Designing a minibinder for a C1q domain-containing protein

An exposed beta strand poses two chemical problems at once: its backbone needs hydrogen-bond partners, and the greasy side chains around it need cover from water. Such a site is offered by this target, a C1q domain-containing protein from Percomorphaceae.

Target sequence: CNSLVIHIALSLSSWAGWLSASLLATGSGYVGPFPAHTTLIFKHVDTNIGKAYNPDTGIFTAPVRGAYHFEWYIGTYGGHQASAAVLVKNSQLIFMAYEHQTSGYGTSAMGATLLLEVGDVVFVRLWENTKVFDDGSHHTTFSGHLLFTM

Starting minibinder: PGEVRKRLVVSIEPKYAKALAKKMAKKIRELPIKELEIDVKPLPGDRVEYKFRVLSDEDKEEMREELGEAIFSASHDFFQENGIRKSSAELEVQ

Predicted complex (target, then binder):
């Protein structure tokens, strides 16, 4: 283990966004459906090291060039509307998690590792006419962190 | 004119492979393109790989954005229309 290299990377006091957040700050319920694609804003923030995530916009902005890992979990209840959430990098759709049950509760989750330049943005987009569920058990989440600088 | 290539991996049963390709092709042909090729390859574990080659006179970055939207829109609509209970679609650029 090269502790000096790790120390230098960690000594950047605002180093690398480390995000852990869930959809609802309080209560229980759905977000969506909406007639257009809508950025999900994860308002309950557990971890936001380096303040790379903006809880007013739902957008993670890369503070340094590097490889980052993101995961998003969606809580879903069965019914007429499906649940679909897409990880977006800048203007590019990357990865859709999709679930549609007729009844009952379910979870869908995906992860992606992305090479980001400084200022690249990453967020989760709720697909039009779909919905997701959350409550105090934090079913719908967005997390991410720097793996290493490049 | 420019060429854009994309790779998509979808979590679906192989029996849907051709039908989903058709749905995506229909949506992509609504874009201002000259040529479209879609190679379809079933993968283990109820996954299907799609490789797209699109030729157009459009700016490549604009075409990449439009292609991604068309692919995900067609996939979402296909999942809902066919009662797909759980799926995912991962788009790998270039």
């Amino acid at each position: 283990c090269n502790s000096l290299v790790i120390h230098i990377a960690l000594s950047l006091s605002s180093w690398a966004g480390w995000l852990s957040a869930s959809l609802l700050a309080t209560g229980s319920g759905y977000v969506g459906p909406f007639p257009a694609h809508t950025t999900l804003i994860f308002k309950h923030v557990d971890t936001n090291i380096g303040k790379a995530y903006n809880p007013d916009t739902g957008i993670f902005t890369a503070p340094v060039r590097g490889a980052y890992h993101f995961e998003w979990y969606i809580g879903t209840y069965g019914g007429h509307q499906a649940s679909a959430a897409v990880l977006v990098k800048n203007s590019q759709l990357i990865f859709m998690a999709y679930e549609h049950q007729t009844s009952g509760y379910g979870t869908s989750a995906m992860g992606a590792t992305l090479l980001l330049e400084v200022g690249d943005v990453v967020f989760v987009r709720l697909w039009e006419n779909t919905k997701v569920f959350d409550d105090g058990s934090h079913h719908t989440t967005f997390s991410g962190h720097l793996l290493f600088t490049m | 004119p420019g060429e854009v290539r994309k790779r998509l991996v979808v979590s679906i049963e192989p029996k849907y492979a051709k039908a989903l390709a058709k749905k995506m092709a229909k949506k992509i042909r609504e874009l201002p393109i000259k040529e479209l090729e879609i190679d379809v390859k079933p993968l283990p574990g109820d996954r299907v790989e799609y490789k797209f080659r699109v030729l157009s006179d459009e700016d490549k970055e604009e075409m990449r954005e439009e292609l991604g939207e068309a692919i995900f829109s067609a996939s979402h609509d296909f999942f809902q229309e066919n009662g797909i209970r759980k799926s995912s679609a991962e788009l790998e650029v270039q």

The binder's fourth strand pairs with the backbone of target I94, M96 and Y98, while its second helix lies over target L93, M96, Y98 and W127. Every structure and outcome here is computed, with nothing measured at the bench. Each trial makes substitutions in the incumbent, the best binder so far, and is compared with it.

1. Q: Binder E69 hydrogen-bonds to target H37, and binder S88 rests on target M110. What affinity change is expected from E to I at position 69 with S to N at position 88? A: A large predicted decrease. No reliable bound structure emerges, so contacts cannot show which substitution is responsible.

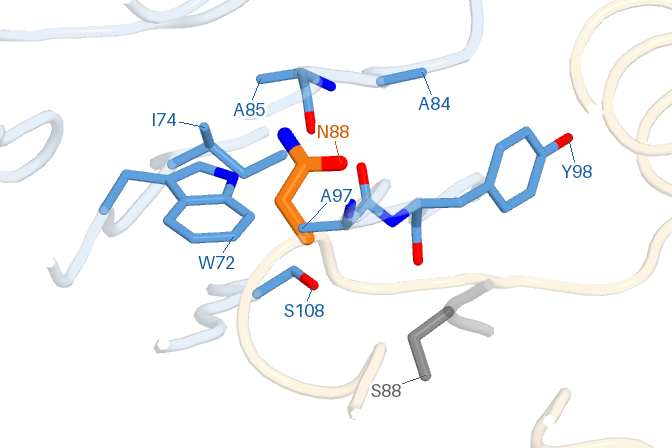
S to N at position 88, overlaid on the incumbent's pose, with the old side chain gray, the new one orange and target residues, including A97, Y98 and S108, blue. These views use one predicted model apiece and draw its polar contacts as dashes; some don't hold up in repeat predictions, and the text doesn't count them.

2. Q: Binder G68 grazes target L93, and binder S88 meets target M110. Would binding be better or worse after G to E at position 68 and S to Y at position 88? A: Much worse, by prediction. The binder's placement becomes uncertain. Both substitutions add bulk, so crowding is plausible.

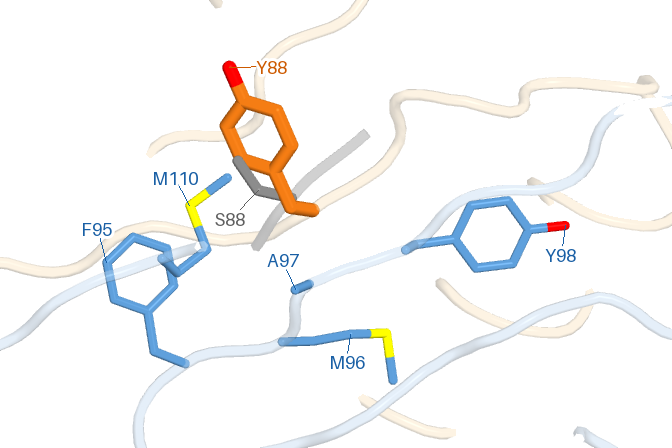
S to Y at position 88, overlaid on the incumbent's pose near target F95 and M110.

3. Q: Binder E65, on the helix, touches and hydrogen-bonds to target S91. Is complex formation favored by E to T at position 65? A: It is computed to be strongly disfavored, with no dependable docking. Threonine may be too short to reach that serine, and it suits helices less well.

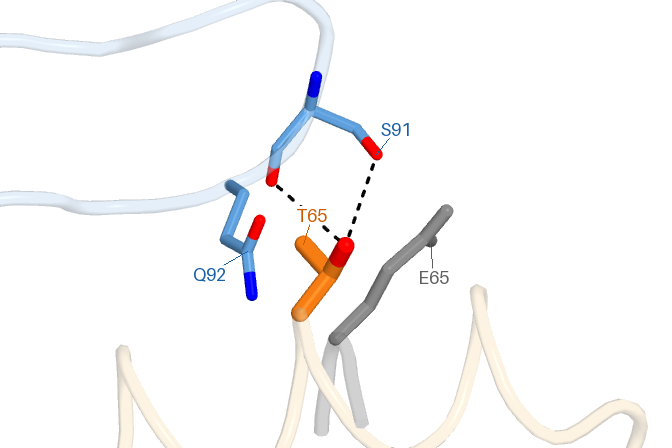
E to T at position 65, beside target S91 and Q92.

4. Q: Binder L91 pairs backbones with target I94. What does L to K at position 91 do to the interaction? A: It greatly loosens the modelled interaction, leaving the geometry unresolved. Lysine has the same backbone, so the likely problem is a charge beside a hydrophobic surface.

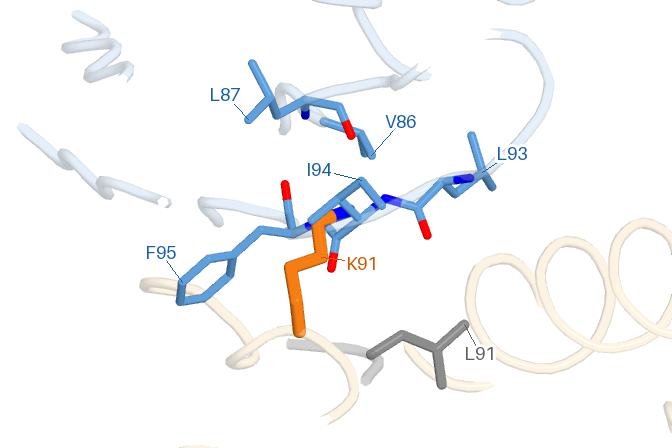
L to K at position 91, overlaid on the incumbent's pose near target L93, I94 and F95.

5. Q: Binder K6, on the first strand, brushes target Q92, and binder A89 pairs backbones with target M96. How should affinity respond to K to R at position 6 with A to V at position 89? A: An increase is predicted, and this becomes the incumbent. R6 hydrogen-bonds to target Q92, and V89 keeps the pairing. Binder E69 trades its bond to target H37 for a salt bridge with target R125, while binder F72 and S73 gain contact with target F95 and W127, respectively. Arginine's reach or valine's preference for strands could explain the gain.

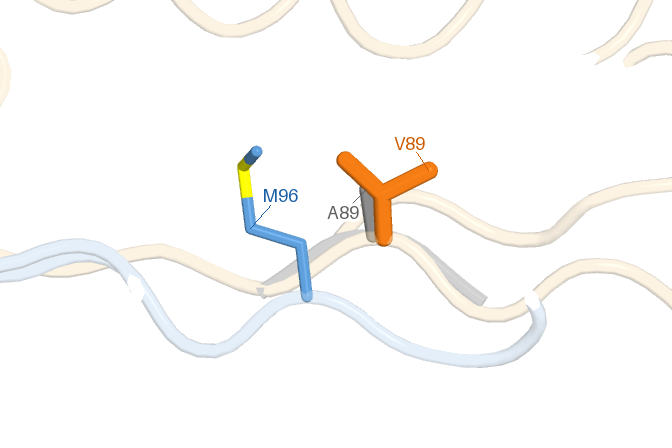
A to V at position 89, beside target M96.

6. Q: Binder K86 forms a salt bridge with target E99 and hydrogen bonds with target T107 and S108; binder E90 lies against target F95. Would K to H at position 86 and E to L at position 90 help or hurt binding? A: They are predicted to hurt badly. L90 still meets target F95, but H86 retains only target E99, through packing and a hydrogen bond. The helix also loses some contact with target M96 and W127. Lysine's length and charge may be missed.

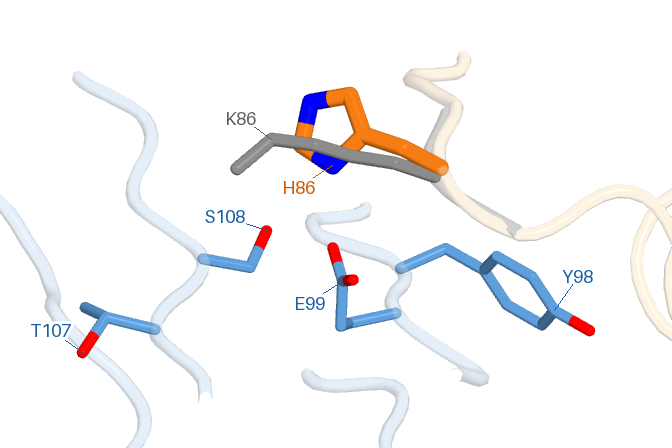
K to H at position 86, near target E99, T107 and S108.

7. Q: Binder E69 touches target L93 and pairs its charge with target R125; binder F79 leans on target Y98. Do E to R at position 69 and F to W at position 79 favor the complex? A: They strongly disfavor it in the prediction. No trustworthy arrangement results, though repulsion between the new arginine and target R125 is a reasonable suspicion.

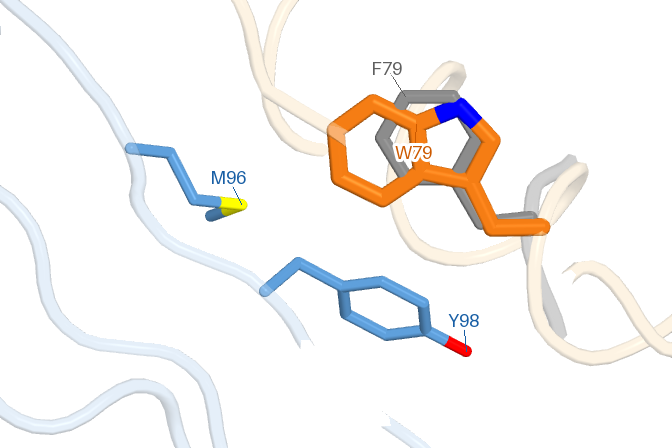
F to W at position 79, near target M96 and Y98.

8. Q: Binder E61 skims target Q92, and binder S73 sits against target W127. How does the interaction respond to E to N at position 61 and S to P at position 73? A: It is predicted to loosen sharply. The complex is too uncertain to inspect, but proline lacks a backbone NH and probably disrupts the helix.

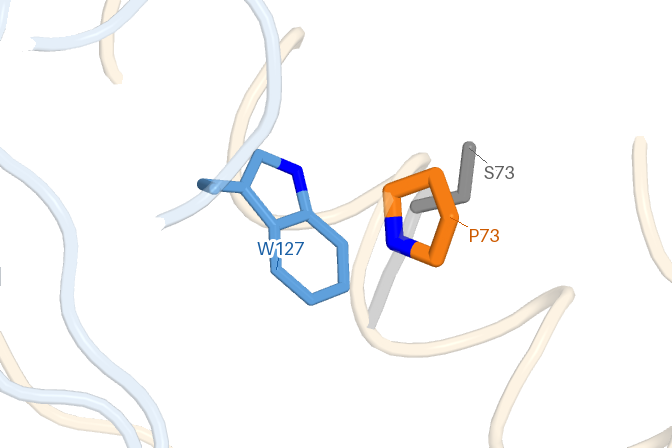
S to P at position 73, beside target W127.

9. Q: Binder S88 touches target M110, and binder V89 pairs with target M96. What affinity change should follow S to Y at position 88 and V to T at position 89? A: A large computed decrease. Y88 reaches both F95 and M110 of the target, and T89 keeps its backbone bond while adding packing against target M96. These contacts do not explain the loss, although tyrosine at 88 also features in trial 2.

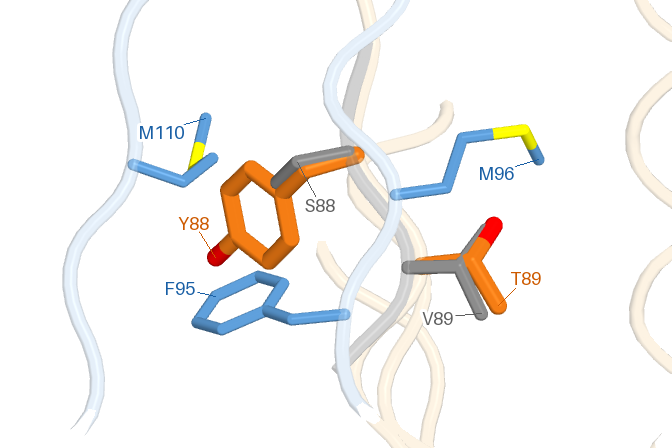
S to Y at position 88 and V to T at position 89, near target F95, M96 and M110.

10. Q: Binder F72 nestles among target V86, L93, I94, F95, M96 and W127, and binder E90 touches target F95. Is binding better or worse with F to Y at position 72 and E to R at position 90? A: Far worse, as modelled, with no convincing bound position. Burying tyrosine's hydroxyl could be costly, but this pair alone cannot assign blame.

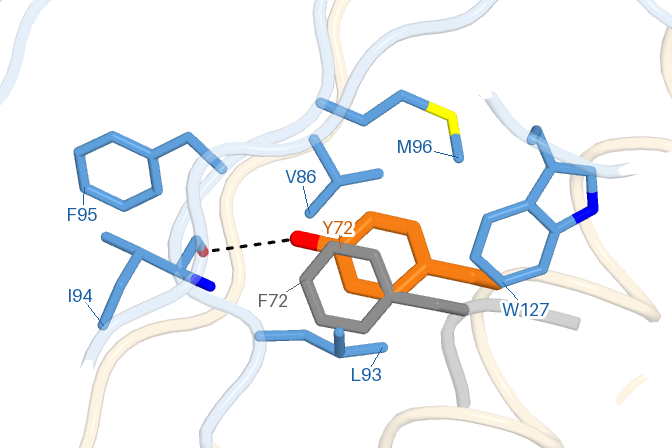
F to Y at position 72, among target V86, L93, M96 and W127.

11. Q: Binder E90 lies against target F95. Is association favored or disfavored by E to R at position 90 alone? A: Favored, by prediction, and R90 joins the incumbent. It touches the same ring, so the contacts leave the gain unexplained, though a cation may suit an aromatic face better than an anion does. The result points to Y72 as the problem in trial 10.

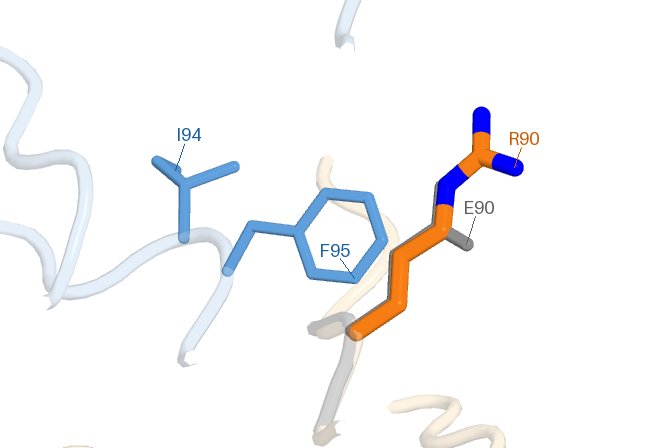
E to R at position 90, near target I94 and F95.

12. Q: Binder E69 contacts target L93 and R125, and binder F79 meets target Y98. What do E to Y at position 69 and F to W at position 79 do to the interaction? A: They are expected to loosen it. Y69 touches target H37 and L93 and hydrogen-bonds to target R125, while W79 spans target M96 and Y98. Elsewhere, binder S73 and H76 lose interactions with target W127, and binder K86 loses its bond to target S108, perhaps outweighing the additions.

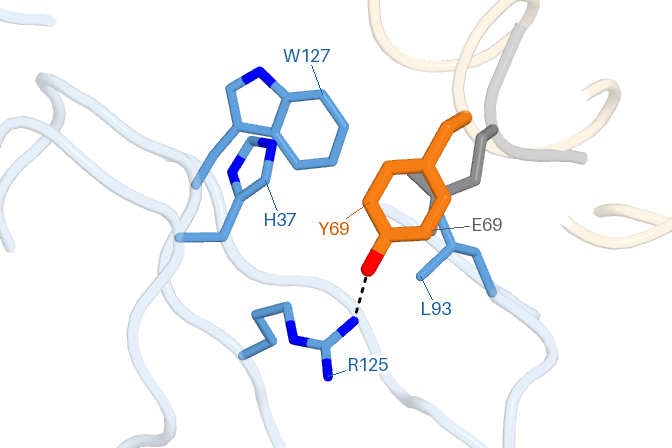
E to Y at position 69, near target H37, L93, R125 and W127.

13. Q: Binder S73 rests on target W127, and binder V89 pairs with target M96. Which way should affinity move with S to D at position 73 and V to M at position 89? A: Down, according to the prediction. D73 hardly reaches target W127. M89 keeps the pairing and presses against target M96, but binder H76 loses contact with that residue, and binder E69 and K86 also shed contacts. The larger side chains may unsettle the fit.

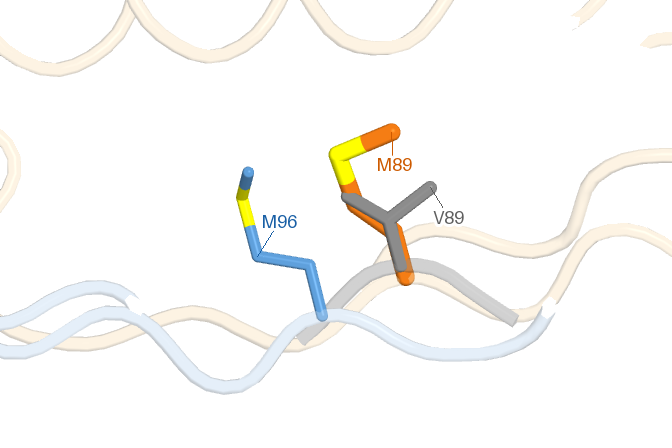
V to M at position 89, beside target M96.

14. Q: Binder Q80 lightly touches target Y98, and binder R90 lies on target F95. Would the design bind better or worse after Q to H at position 80 and R to E at position 90? A: Worse, the computation suggests. H80 makes a backbone hydrogen bond with target Y98, and E90 stays on target F95. Undoing the gain of trial 11 is the simplest explanation.

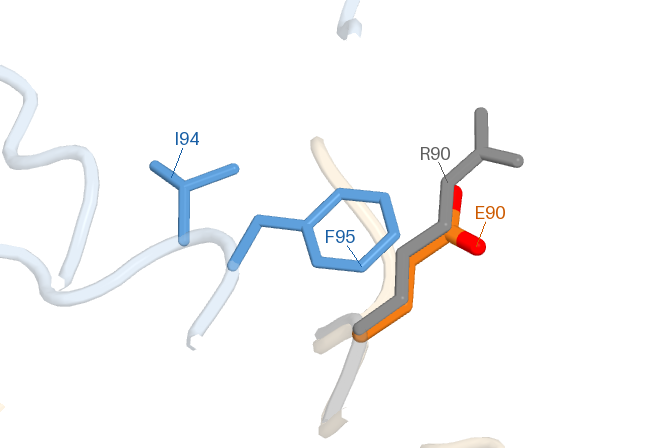
R to E at position 90, near target I94 and F95.

15. Q: Binder F72 fills the target's hydrophobic patch, and binder I84, in a loop, grazes target Y98 and H100. Is complex formation favored by F to W at position 72 with I to F at position 84? A: It is heavily disfavored in the model, and no clear binding mode remains. Tryptophan may be too large for the patch, though the loop substitution could contribute.

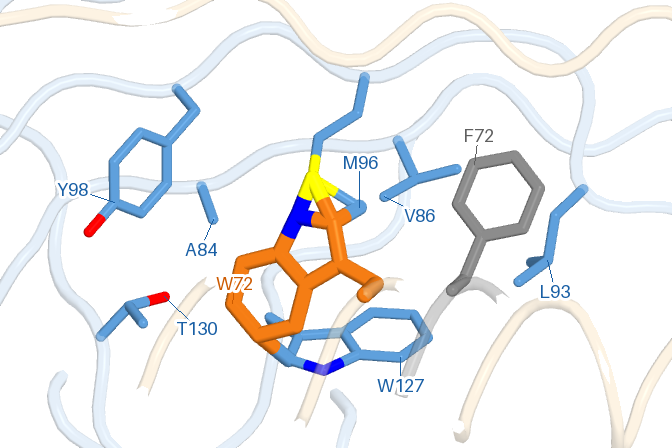
F to W at position 72, among target V86, L93, M96, Y98 and W127.

16. Q: Binder F79 leans on target Y98. What does F to W at position 79 do by itself? A: It loosens the predicted interaction. W79 touches target M96 as well as Y98, so the contacts offer no clear cause. This substitution may be enough to account for the decline in trial 12.

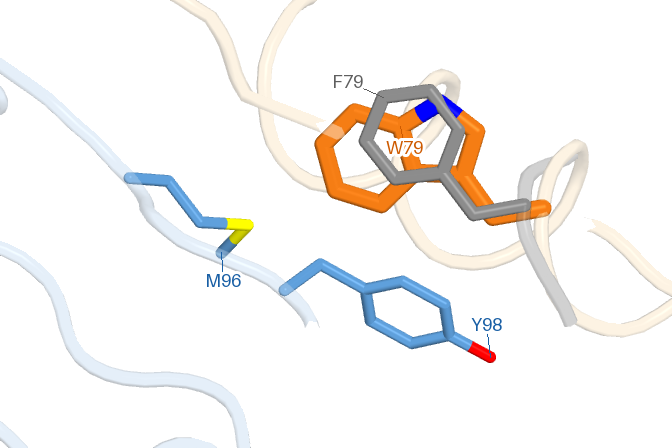
F to W at position 79, beside target M96 and Y98.

17. Q: Binder E69 touches target L93 and forms a salt bridge with target R125, while binder F79 covers target Y98. What affinity change is expected from E to D at position 69 and F to T at position 79? A: A steep predicted decrease, without a credible docked structure. Both side chains shrink and may fall short of their partners.

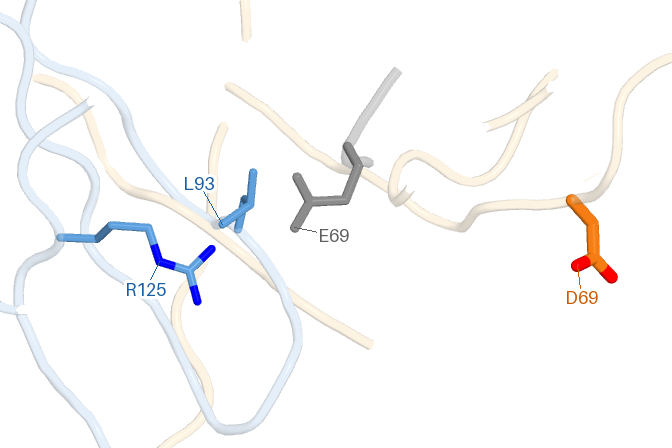
E to D at position 69, overlaid on the incumbent's pose near target L93 and R125.

18. Q: Binder E69 contacts target L93 and R125, and binder S87 pairs backbones with target Y98. Is binding better or worse after E to Y at position 69 and S to G at position 87? A: Better, by prediction, and both are kept. Y69 lies against target H37, L93 and W127 and hydrogen-bonds to target R125, while G87 preserves the pairing. Tyrosine may add cover while retaining a polar link, but neither substitution is tested alone.

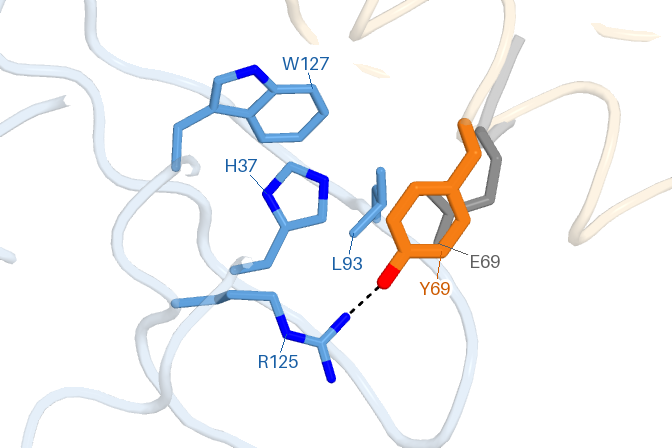
E to Y at position 69, among target H37, L93, R125 and W127.

The overall best design comes from trial 18. It carries R6, Y69, G87, V89 and R90, and is predicted to bind far better than the start.

Final sequence: PGEVRRRLVVSIEPKYAKALAKKMAKKIRELPIKELEIDVKPLPGDRVEYKFRVLSDEDKEEMREELGYAIFSASHDFFQENGIRKGSVRLEVQ

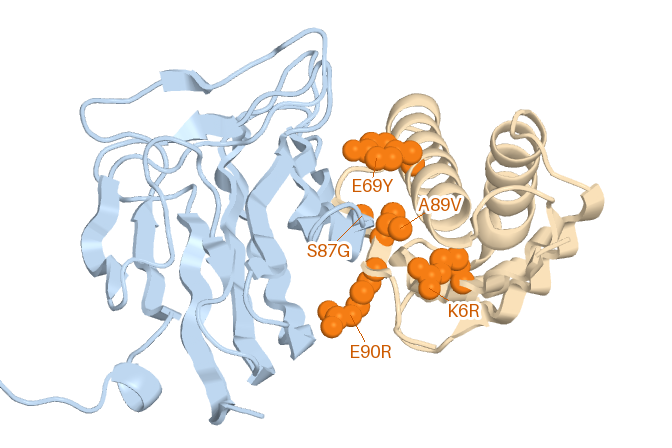
The final complex, with the target pale blue, the binder pale orange and side chains that differ from the start as orange spheres.

For this target, the predictions favor a binder strand that pairs through positions 87, 89 and 91 with target Y98, M96 and I94, extended by a backbone bond from binder R85 to target H100. Along that strand they prefer arginine to glutamate at 90 and leucine to lysine at 91. Glycine at 87 and valine at 89 fit well, as does arginine at 6 on the first strand, though each is supported only as part of a pair.

On the binder's helix, the predictions favor phenylalanine at 72 in the hydrophobic patch, phenylalanine at 79 against target Y98, and glutamate at 65 reaching target S91. Binder H76, never varied, spans target M96, Y98 and W127. Position 69 appears to suit a side chain that can both cover target L93 and bond to target R125.

The clearest things to avoid in the binder are threonine at 65, tyrosine at 72, tryptophan at 79 and lysine at 91. Paired trials also warn against proline in the helix, tryptophan at 72, bulk at 88 and replacing lysine at 86. At this site, extra contact alone is a poor guide to predicted binding.